# What a DUF2442 Domain-Containing Protein Favors in a Minibinder

The target is a bacterial DUF2442 domain-containing protein.

Target sequence: MRILNVMPLENHTLAVTFEDQMTRYCSIAEYLHQEVFAALVDPVAFAKVRNGGYFVEWENGADLSADTLFIDSRETPDIKA

Starting binder design: SRVAIFRYDPEAGRFVVVAYAEDPPEGPYPTVVYDENGNRVEIYRETVEIDGETYDIYDVYVYDENGKLLMLQRGLASSLRELQ

Co-folded model of the target and the binder:
């Protein structure tokens, strides 16, 4: 699934617009316990995210695939089940 | 349309998305491979439900030599089929 746009929001959340032009919201908070993502606890580091087309990539070299972002996403931000 | 495909890239030491289709491992699952740094890469296949739709997915876990989880990434099986 191709990413058209990625925007960092508060609370370690990404707004990801996919090629169907739908925007979904993915929290990466659970990934921060993994070594490759731990530096993204810093909101400045988290904000330095770029659209890689089929992934997003942070300046420190961490990345998440578009499919990961879709699988873990929600239709609305900040809603707990 | 374009689809997201992931594969483990041992040169980068991480999962990367490729623009072209590569056939996923057919199995058996879980499948275990080792990268050149000695990291254990475990690949699982499972079924999940997203917004009422059923998806077949791949989960990829990367562990260091001490068993510490370095990374988890996921891929939709439908993404790989569209490139074939």
């Amino acid at each position: 699934m191709r990413i058209l746009n990625v925007m960092p929001l508060e609370n370690h959340t990404l707004a990801v617009t996919f090629e169907d032009q739908m925007t979904r919201y993915c929290s990466i908070a659970e990934y921060l316990h993994q070594e490759v993502f731990a530096a993204l606890v810093d909101p400045v580091a988290f904000a330095k995210v770029r659209n890689g087309g089929y992934f997003v990539e942070w300046e420190n070299g961490a990345d998440l695939s578009a499919d990961t972002l879709f699988i873990d996403s929600r239709e609305t931000p900040d809603i707990k089940a | 349309s374009r689809v997201a495909i992931f594969r483990y890239d041992p040169e980068a030491g991480r999962f990367v998305v490729v623009a072209y289709a590569e056939d996923p491992p057919e199995g058996p699952y879980p499948t275990v491979v080792y990268d050149e740094n000695g990291n254990r890469v475990e690949i699982y296949r499972e079924t999940v439900e997203i917004d009422g739709e059923t998806y077949d997915i791949y989960d990829v876990y990367v562990y260091d030599e001490n068993g510490k989880l370095l990374m988890l990434q996921r891929g939709l099986a439908s993404s790989l089929r569209e490139l074939q």

Every structure and every binding effect below is a computer prediction, not a laboratory measurement.

## Step 1: V17→L with L69→T

The starting design is our first parent sequence. Two binder residues change together. V17, on strand 2, has no steady contact with the target. L69, in a loop, rests against target Q34. How would you classify the double variant: affinity-enhancing, affinity-reducing, or neutral toward the target?

Prediction: Neutral. L17 now just grazes target Y54 and F55, while T69 has no steady contact of its own. Perhaps the contact between L69 and Q34 contributes little, or perhaps the two changes offset each other; the pair cannot tell us which. The parent sequence stays as it is.

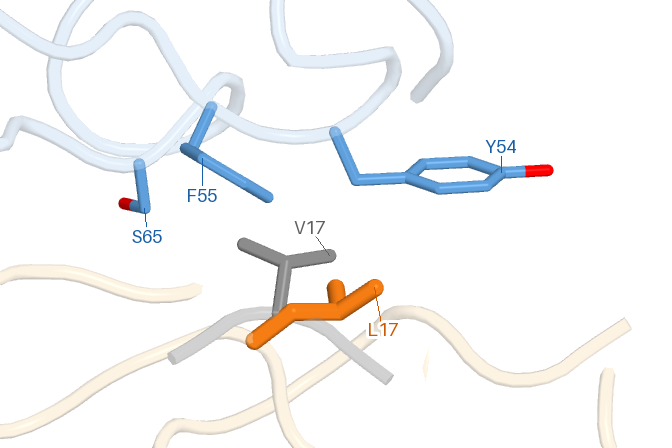
Close-up of V17→L, with the old side chain in gray, the new one in orange, and target residues Y54, F55 and S65 in blue. The close-ups each come from a single predicted structure, whose polar contacts are dashed; the text goes by what most predictions agree on, which may be fewer bonds.

## Step 2: Q73→N

Binder Q73 sits on strand 6. Its side chain hydrogen-bonds to the backbone of target D63 and S65 and lies against target L64. Asparagine keeps the amide group but is one carbon shorter. Does this substitution confer improved recognition of the target?

Prediction: No; recognition is about unchanged. N73 keeps only a hydrogen bond to S65. The shorter side chain probably reaches less of the target, yet here the model assigns no clear cost to that. The parent sequence is kept.

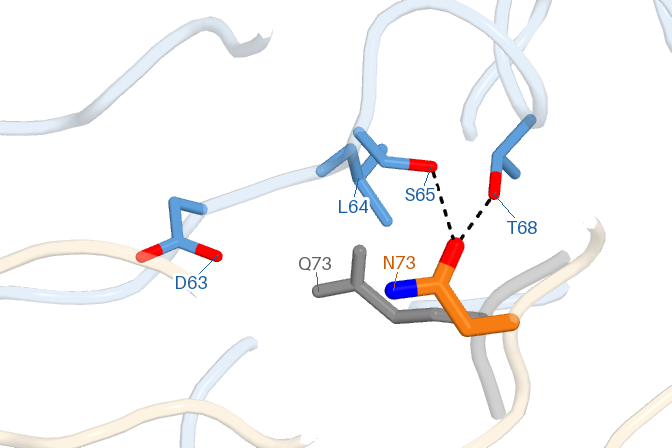
Close-up of Q73→N beside target residues D63, L64, S65 and T68.

## Step 3: R14→L

Binder R14, on strand 2, has no steady contact with the target. The substitution trades a positive charge for a greasy side chain. With respect to the target, is the variant predicted to improve on the parent sequence?

Prediction: No, the two are roughly equal. L14 has no steady contact either, so a change this far from the target plausibly has little to act on. The parent sequence carries on unchanged.

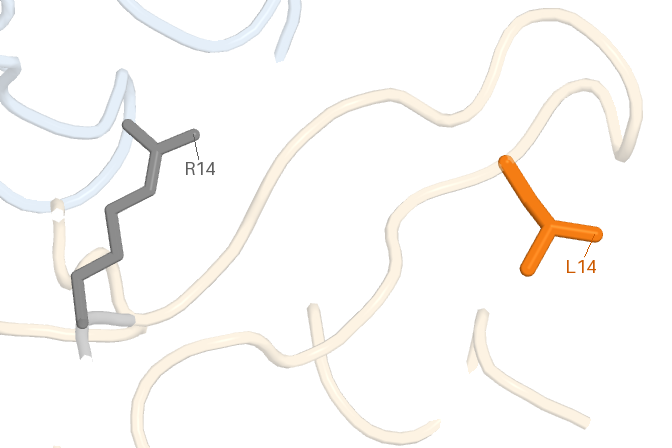
Close-up of R14→L, with the old binder laid onto the new pose and no target residue close enough to be drawn.

## Step 4: I57→N with L76→Q

Now two greasy binder residues become polar together. I57, on strand 5, rests on target I71. L76, on strand 6, touches target D67, F70 and I71, and its backbone hydrogen-bonds to D67. Is it true that the pair would leave binding to the target unaffected?

Prediction: No, binding would drop, and by a large margin. The model no longer settles on a trustworthy placement, so new contacts cannot be read. A likely reason is that polar side chains suit greasy F70 and I71 poorly, though the double variant cannot say which substitution matters more. Neither is carried forward.

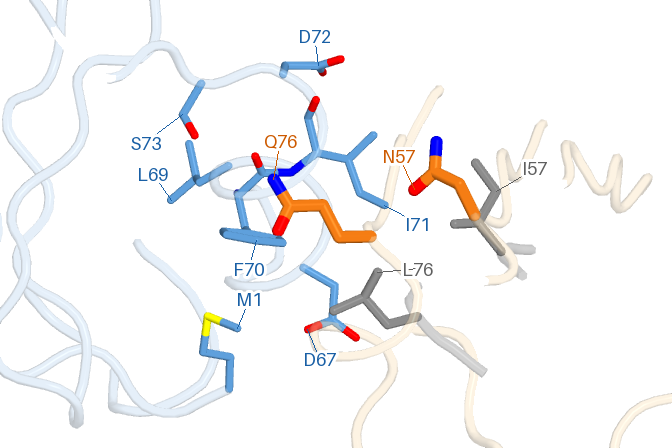
Close-up of L76→Q and I57→N, with the variant laid onto the earlier design's pose, near target residues M1, D67, L69, F70, I71, D72 and S73.

## Step 5: A4→P with L70→V

Binder A4, on strand 1, has no steady target contact. Binder L70, on strand 6, lies against target E35. Proline goes in at the first position and the smaller valine at the second. Is the double variant a stronger or weaker binder than the parent sequence?

Prediction: Neither; it is about on par. P4 still has no steady contact, V70 brushes target Q34 and V36, and the whole pose shifts somewhat. Valine is still greasy, which may be enough at this spot, but the shift makes that a cautious reading. The parent sequence remains.

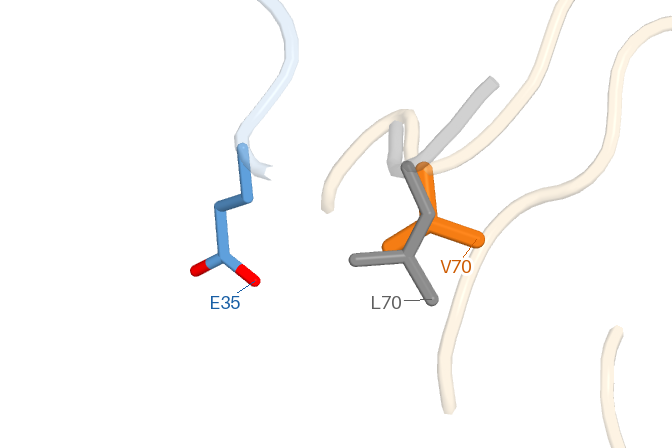
Close-up of L70→V beside target residue E35.

## Step 6: L72→M

Binder L72 is on strand 6, where its backbone hydrogen-bonds to target Q34. Methionine is also greasy, but longer and more flexible. Should this substitution go into the affinity-maturation round?

Prediction: Yes; it seems to give binding a plain boost. M72 keeps the backbone bond to Q34 and adds a contact with target Y31, while binder R74 loses its contact with target T68. The new greasy contact with an aromatic ring is a plausible source of the gain. The variant becomes the new parent sequence, carrying M72.

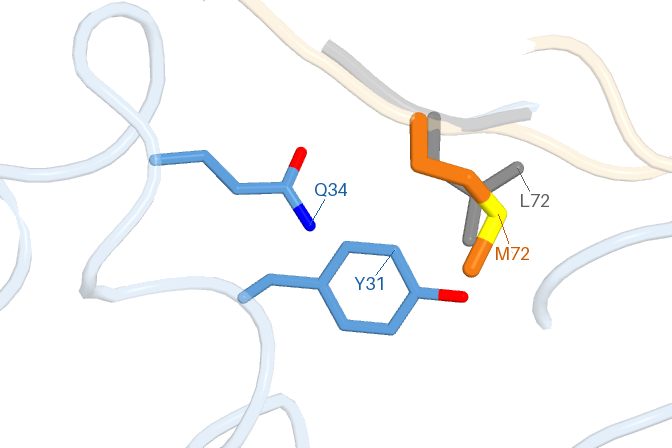
Close-up of L72→M beside target residues Y31 and Q34.

## Step 7: F15→L with I57→L

Binder F15, on strand 2, has no steady target contact. I57 on strand 5, which we met in step 4, rests on target I71. Both become leucine. Would you classify the pair as affinity-enhancing, affinity-reducing, or neutral?

Prediction: Neutral. L15 still has no steady contact, and L57 still rests on I71. Swapping one greasy side chain for another of similar size probably preserves what I71 needs. The parent sequence, with M72, is unchanged.

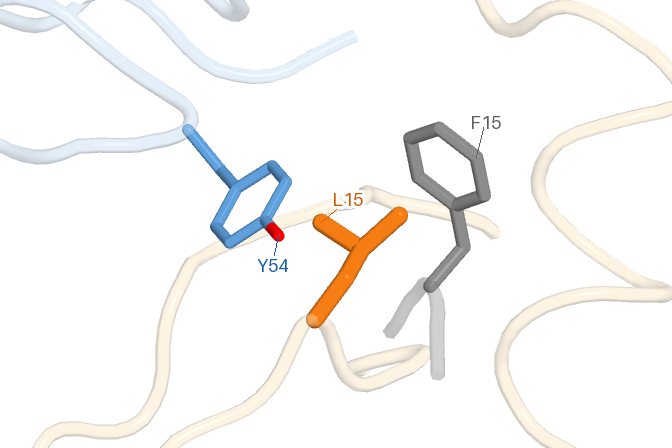
Close-up of F15→L, with the old binder laid onto the new pose, near target residue Y54.

## Step 8: Q73→N, with M72 in place

The substitution from step 2 returns, now in a parent sequence that carries M72. Binder Q73 again hydrogen-bonds through its side chain to the backbone of target D63 and S65, and touches L64. Does the change improve recognition this time?

Prediction: No, recognition worsens, plainly though not drastically. N73 hydrogen-bonds to target S65 and T68, but the bonds to the backbone and the contact with L64 are gone. The shorter side chain may simply reach less well. Why the cost appears here and not in step 2, the contacts do not say. Q73 stays.

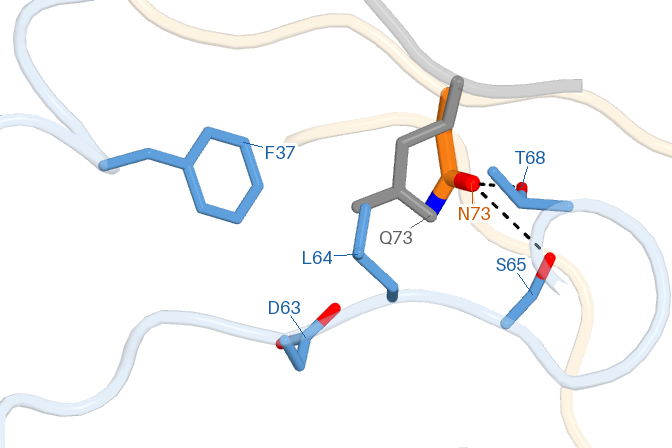
Close-up of Q73→N beside target residues F37, D63, L64, S65 and T68.

## Step 9: Y8→K with F15→L

Binder Y8, on strand 1, lies against target Y54. Binder F15, on strand 2, again has no steady contact. Lysine replaces the aromatic residue, and leucine replaces phenylalanine. Is this double variant predicted to be an improvement on the parent sequence?

Prediction: No, it is roughly equal. Neither K8 nor L15 has a steady target contact. Losing the contact with Y54 carries no visible cost, which suggests that it contributes little in this design. The parent sequence holds.

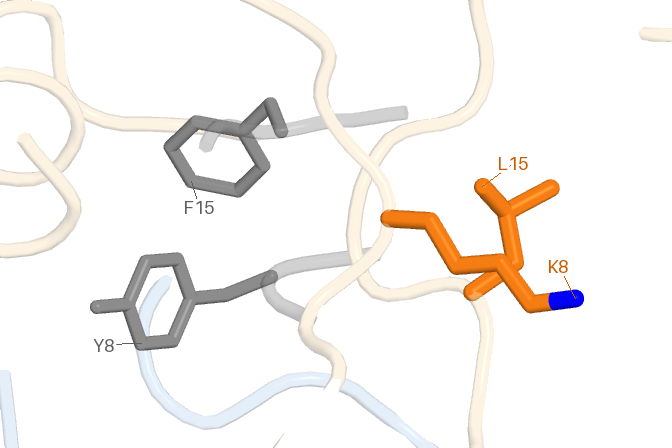
Close-up of Y8→K and F15→L, with the old binder laid onto the new pose and no target residue close enough to be drawn.

## Step 10: I50→M

Binder I50, on strand 4, rests on target F70 and I71. Methionine is greasy too, but unbranched and more flexible. Is it true that this substitution would leave binding unaffected?

Prediction: Yes, essentially unaffected. M50 still touches F70 and I71, though the pose shifts and binder M71 loses its contact with target V36. Keeping a greasy side chain against a greasy patch probably accounts for the even result. I50 is retained.

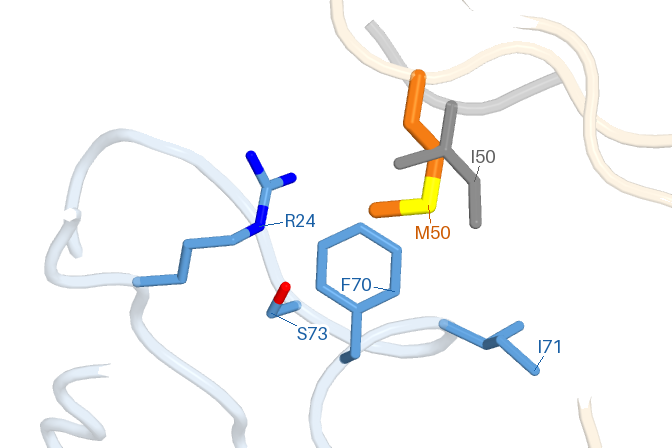
Close-up of I50→M beside target residues R24, F70, I71 and S73.

## Step 11: G75→F with S79→T

Binder G75, on strand 6, only skims target D67 and I71. Binder S79, on helix 1, hydrogen-bonds to D67. Phenylalanine and threonine take their places together. Is the double variant a stronger or weaker binder than the parent sequence?

Prediction: Stronger, and by a large margin. F75 lies against target S65. T79 keeps the hydrogen bond to D67, adds one to the backbone of target M1, and touches Y54 and D67. Elsewhere, binder R74 regains T68, while D51 loses its contact with E75. Both new side chains are larger and plausibly cover more of the target, but nothing here separates their shares. Both enter the new parent sequence.

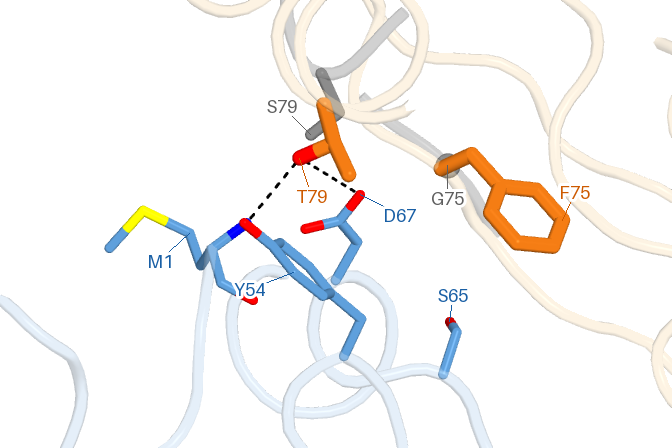
Close-up of S79→T and G75→F beside target residues M1, Y54, S65 and D67.

## Step 12: I50→V with M72→L

Binder I50 touches target F70 and I71. Binder M72 touches Y31 and hydrogen-bonds through its backbone to Q34. Valine trims the first, and the second returns to the leucine of the starting design. Should this pair go into the affinity-maturation round?

Prediction: Yes; it seems to boost binding plainly. V50 still meets F70 and I71, L72 still meets Y31 and Q34, and binder D51 touches E75 again. With the direct contacts almost unchanged, they do not explain the gain, nor which substitution brings it. Both are carried forward.

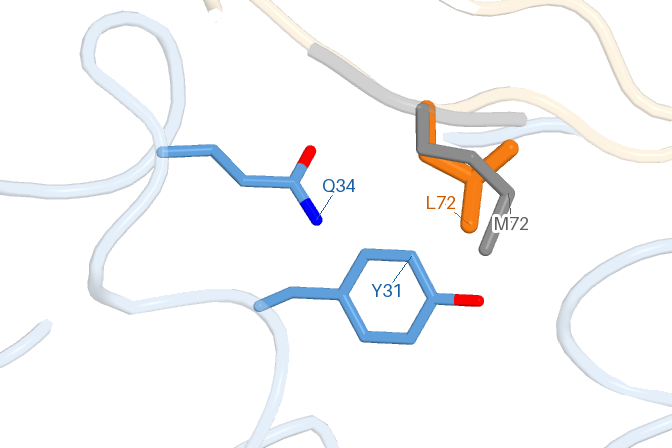
Close-up of M72→L beside target residues Y31 and Q34.

## Step 13: P30→K with I57→L

Binder P30, in a loop, has no steady target contact. I57 rests on target I71, as before. How would you classify this double variant?

Prediction: Affinity-reducing, strongly so. K30 makes no steady contact and L57 still rests on I71. Binder L69 and L70 lose backbone hydrogen bonds with target E35, and M71 loses V36, while Y8, F15 and V48 gain contacts with F55, Y54 and I71. Those losses may matter, but what causes them is unclear. I57→L was also part of a neutral pair in step 7, so it cannot be blamed alone. The parent sequence stays.

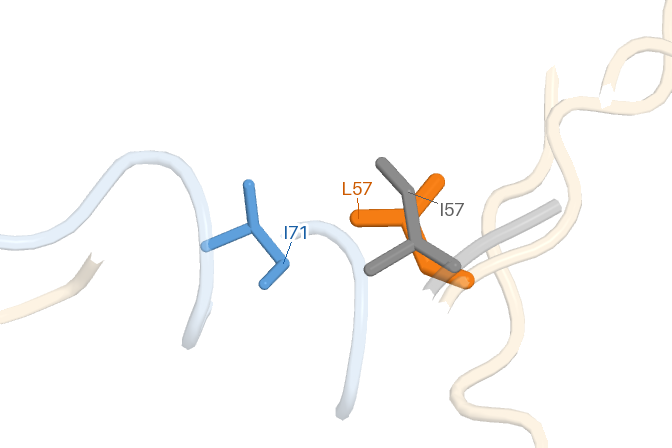
Close-up of I57→L beside target residue I71.

## Step 14: Q73→N, with V50, F75 and T79 in place

Here is the asparagine question again, in a parent sequence that has changed further. Binder Q73 makes the same contacts with target D63, S65 and L64. Does the substitution confer improved recognition now?

Prediction: No, recognition plainly worsens. N73 bonds to D63 and to the backbone of S65 but no longer touches L64. Binder L69 and L70 also lose their backbone bonds with E35, even as D64 moves away from that like charge. The shorter reach is again the likely reason. Q73 remains.

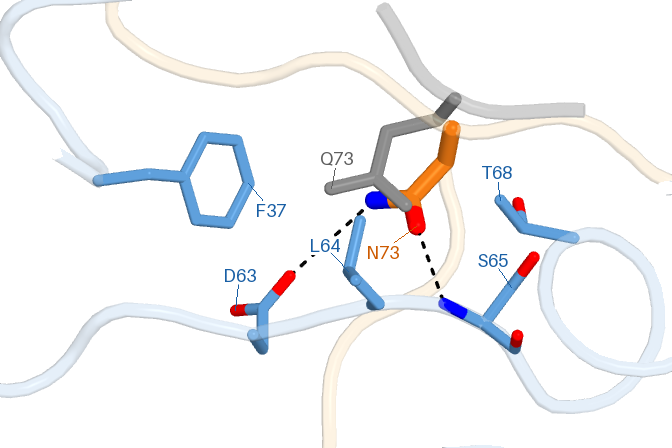
Close-up of Q73→N in this later parent sequence, beside target residues F37, D63, L64, S65 and T68.

## Step 15: F15→Y with Q73→N

Binder F15 now lies against target D63, and Q73 keeps its familiar contacts. Tyrosine adds a hydroxyl group at the first position, and asparagine shortens the second. Is the pair predicted to be an improvement?

Prediction: No, a plain step backward. Y15 hardly meets D63. N73 hydrogen-bonds to D63, S65 and T68 and touches L64 and S65, yet L69 and L70 again lose their backbone bonds with E35. Since Q73→N alone fares similarly in step 14, it may account for much of the drop; F15→Y is never tested alone. Neither is kept.

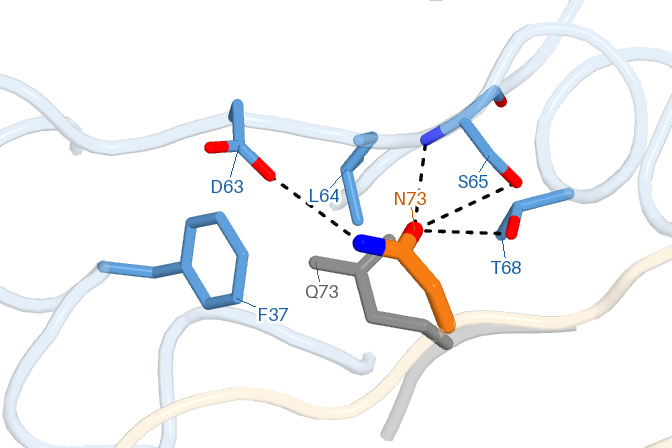
Close-up of Q73→N from the pair with F15→Y, beside target residues F37, D63, L64, S65 and T68.

## Step 16: M71→Y

Binder M71, on strand 6, touches target V36 and F37. Tyrosine is bulkier, aromatic and partly polar. Is it true that this substitution would leave binding unaffected?

Prediction: No, binding would drop, and by a large margin. Y71 keeps V36 but loses F37. Binder L69 loses its backbone bond with E35, R74 loses its backbone bond with T68, and T79 loses Y54, while Q73 gains a bond to D63. A rigid, bulky ring probably fits this spot poorly. M71 stays in the parent sequence.

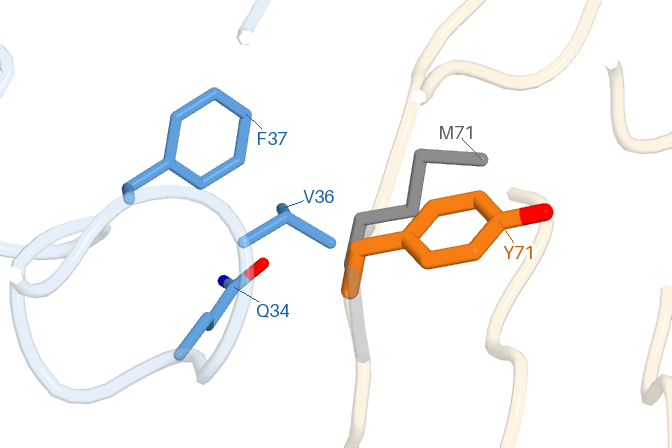
Close-up of M71→Y beside target residues Q34, V36 and F37.

## The best design

The best design is the parent sequence that emerges from step 12. It differs from the starting design by I50→V, G75→F and S79→T, with L72 back to its original identity, and its predicted gain over the start is large.

Final binder design: SRVAIFRYDPEAGRFVVVAYAEDPPEGPYPTVVYDENGNRVEIYRETVEVDGETYDIYDVYVYDENGKLLMLQRFLASTLRELQ

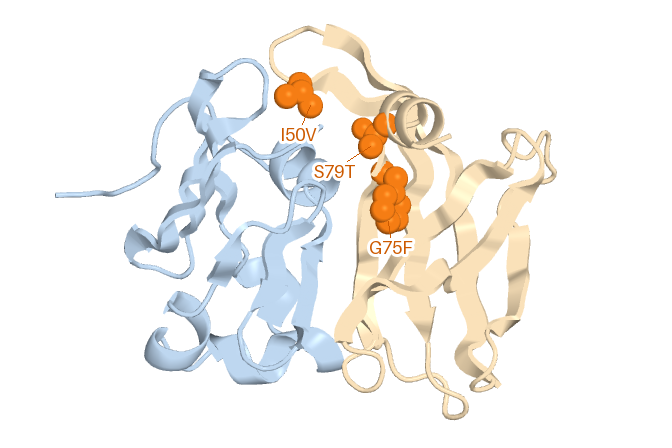
The whole final complex, with the target in pale blue, the binder in pale orange, and the side chains that differ from the start as orange spheres.

## What this target wants from a binder

The predictions favor a greasy patch on the binder facing target F70 and I71. Positions 50, 57 and 76 supply it. Valine, isoleucine and methionine all keep the contact at 50, and isoleucine or leucine does so at 57, though leucine there has one neutral and one poor result, each in a pair. Polar residues at 57 and 76 together are best avoided.

Strand 6 carries much of the rest. Position 73 favors glutamine: asparagine is neutral once and worse in every later trial. Position 71 favors flexible methionine over tyrosine, against V36 and F37. Position 72 accepts leucine or methionine near Y31.

Phenylalanine at 75 and threonine at 79 are favored as a pair, near S65, D67, Y54 and M1; their separate worth is unknown. The final model also pairs binder D51 with R24, K68 with E35, and R74 with D72, opposite charges that seem sensible to keep, though no step tests them.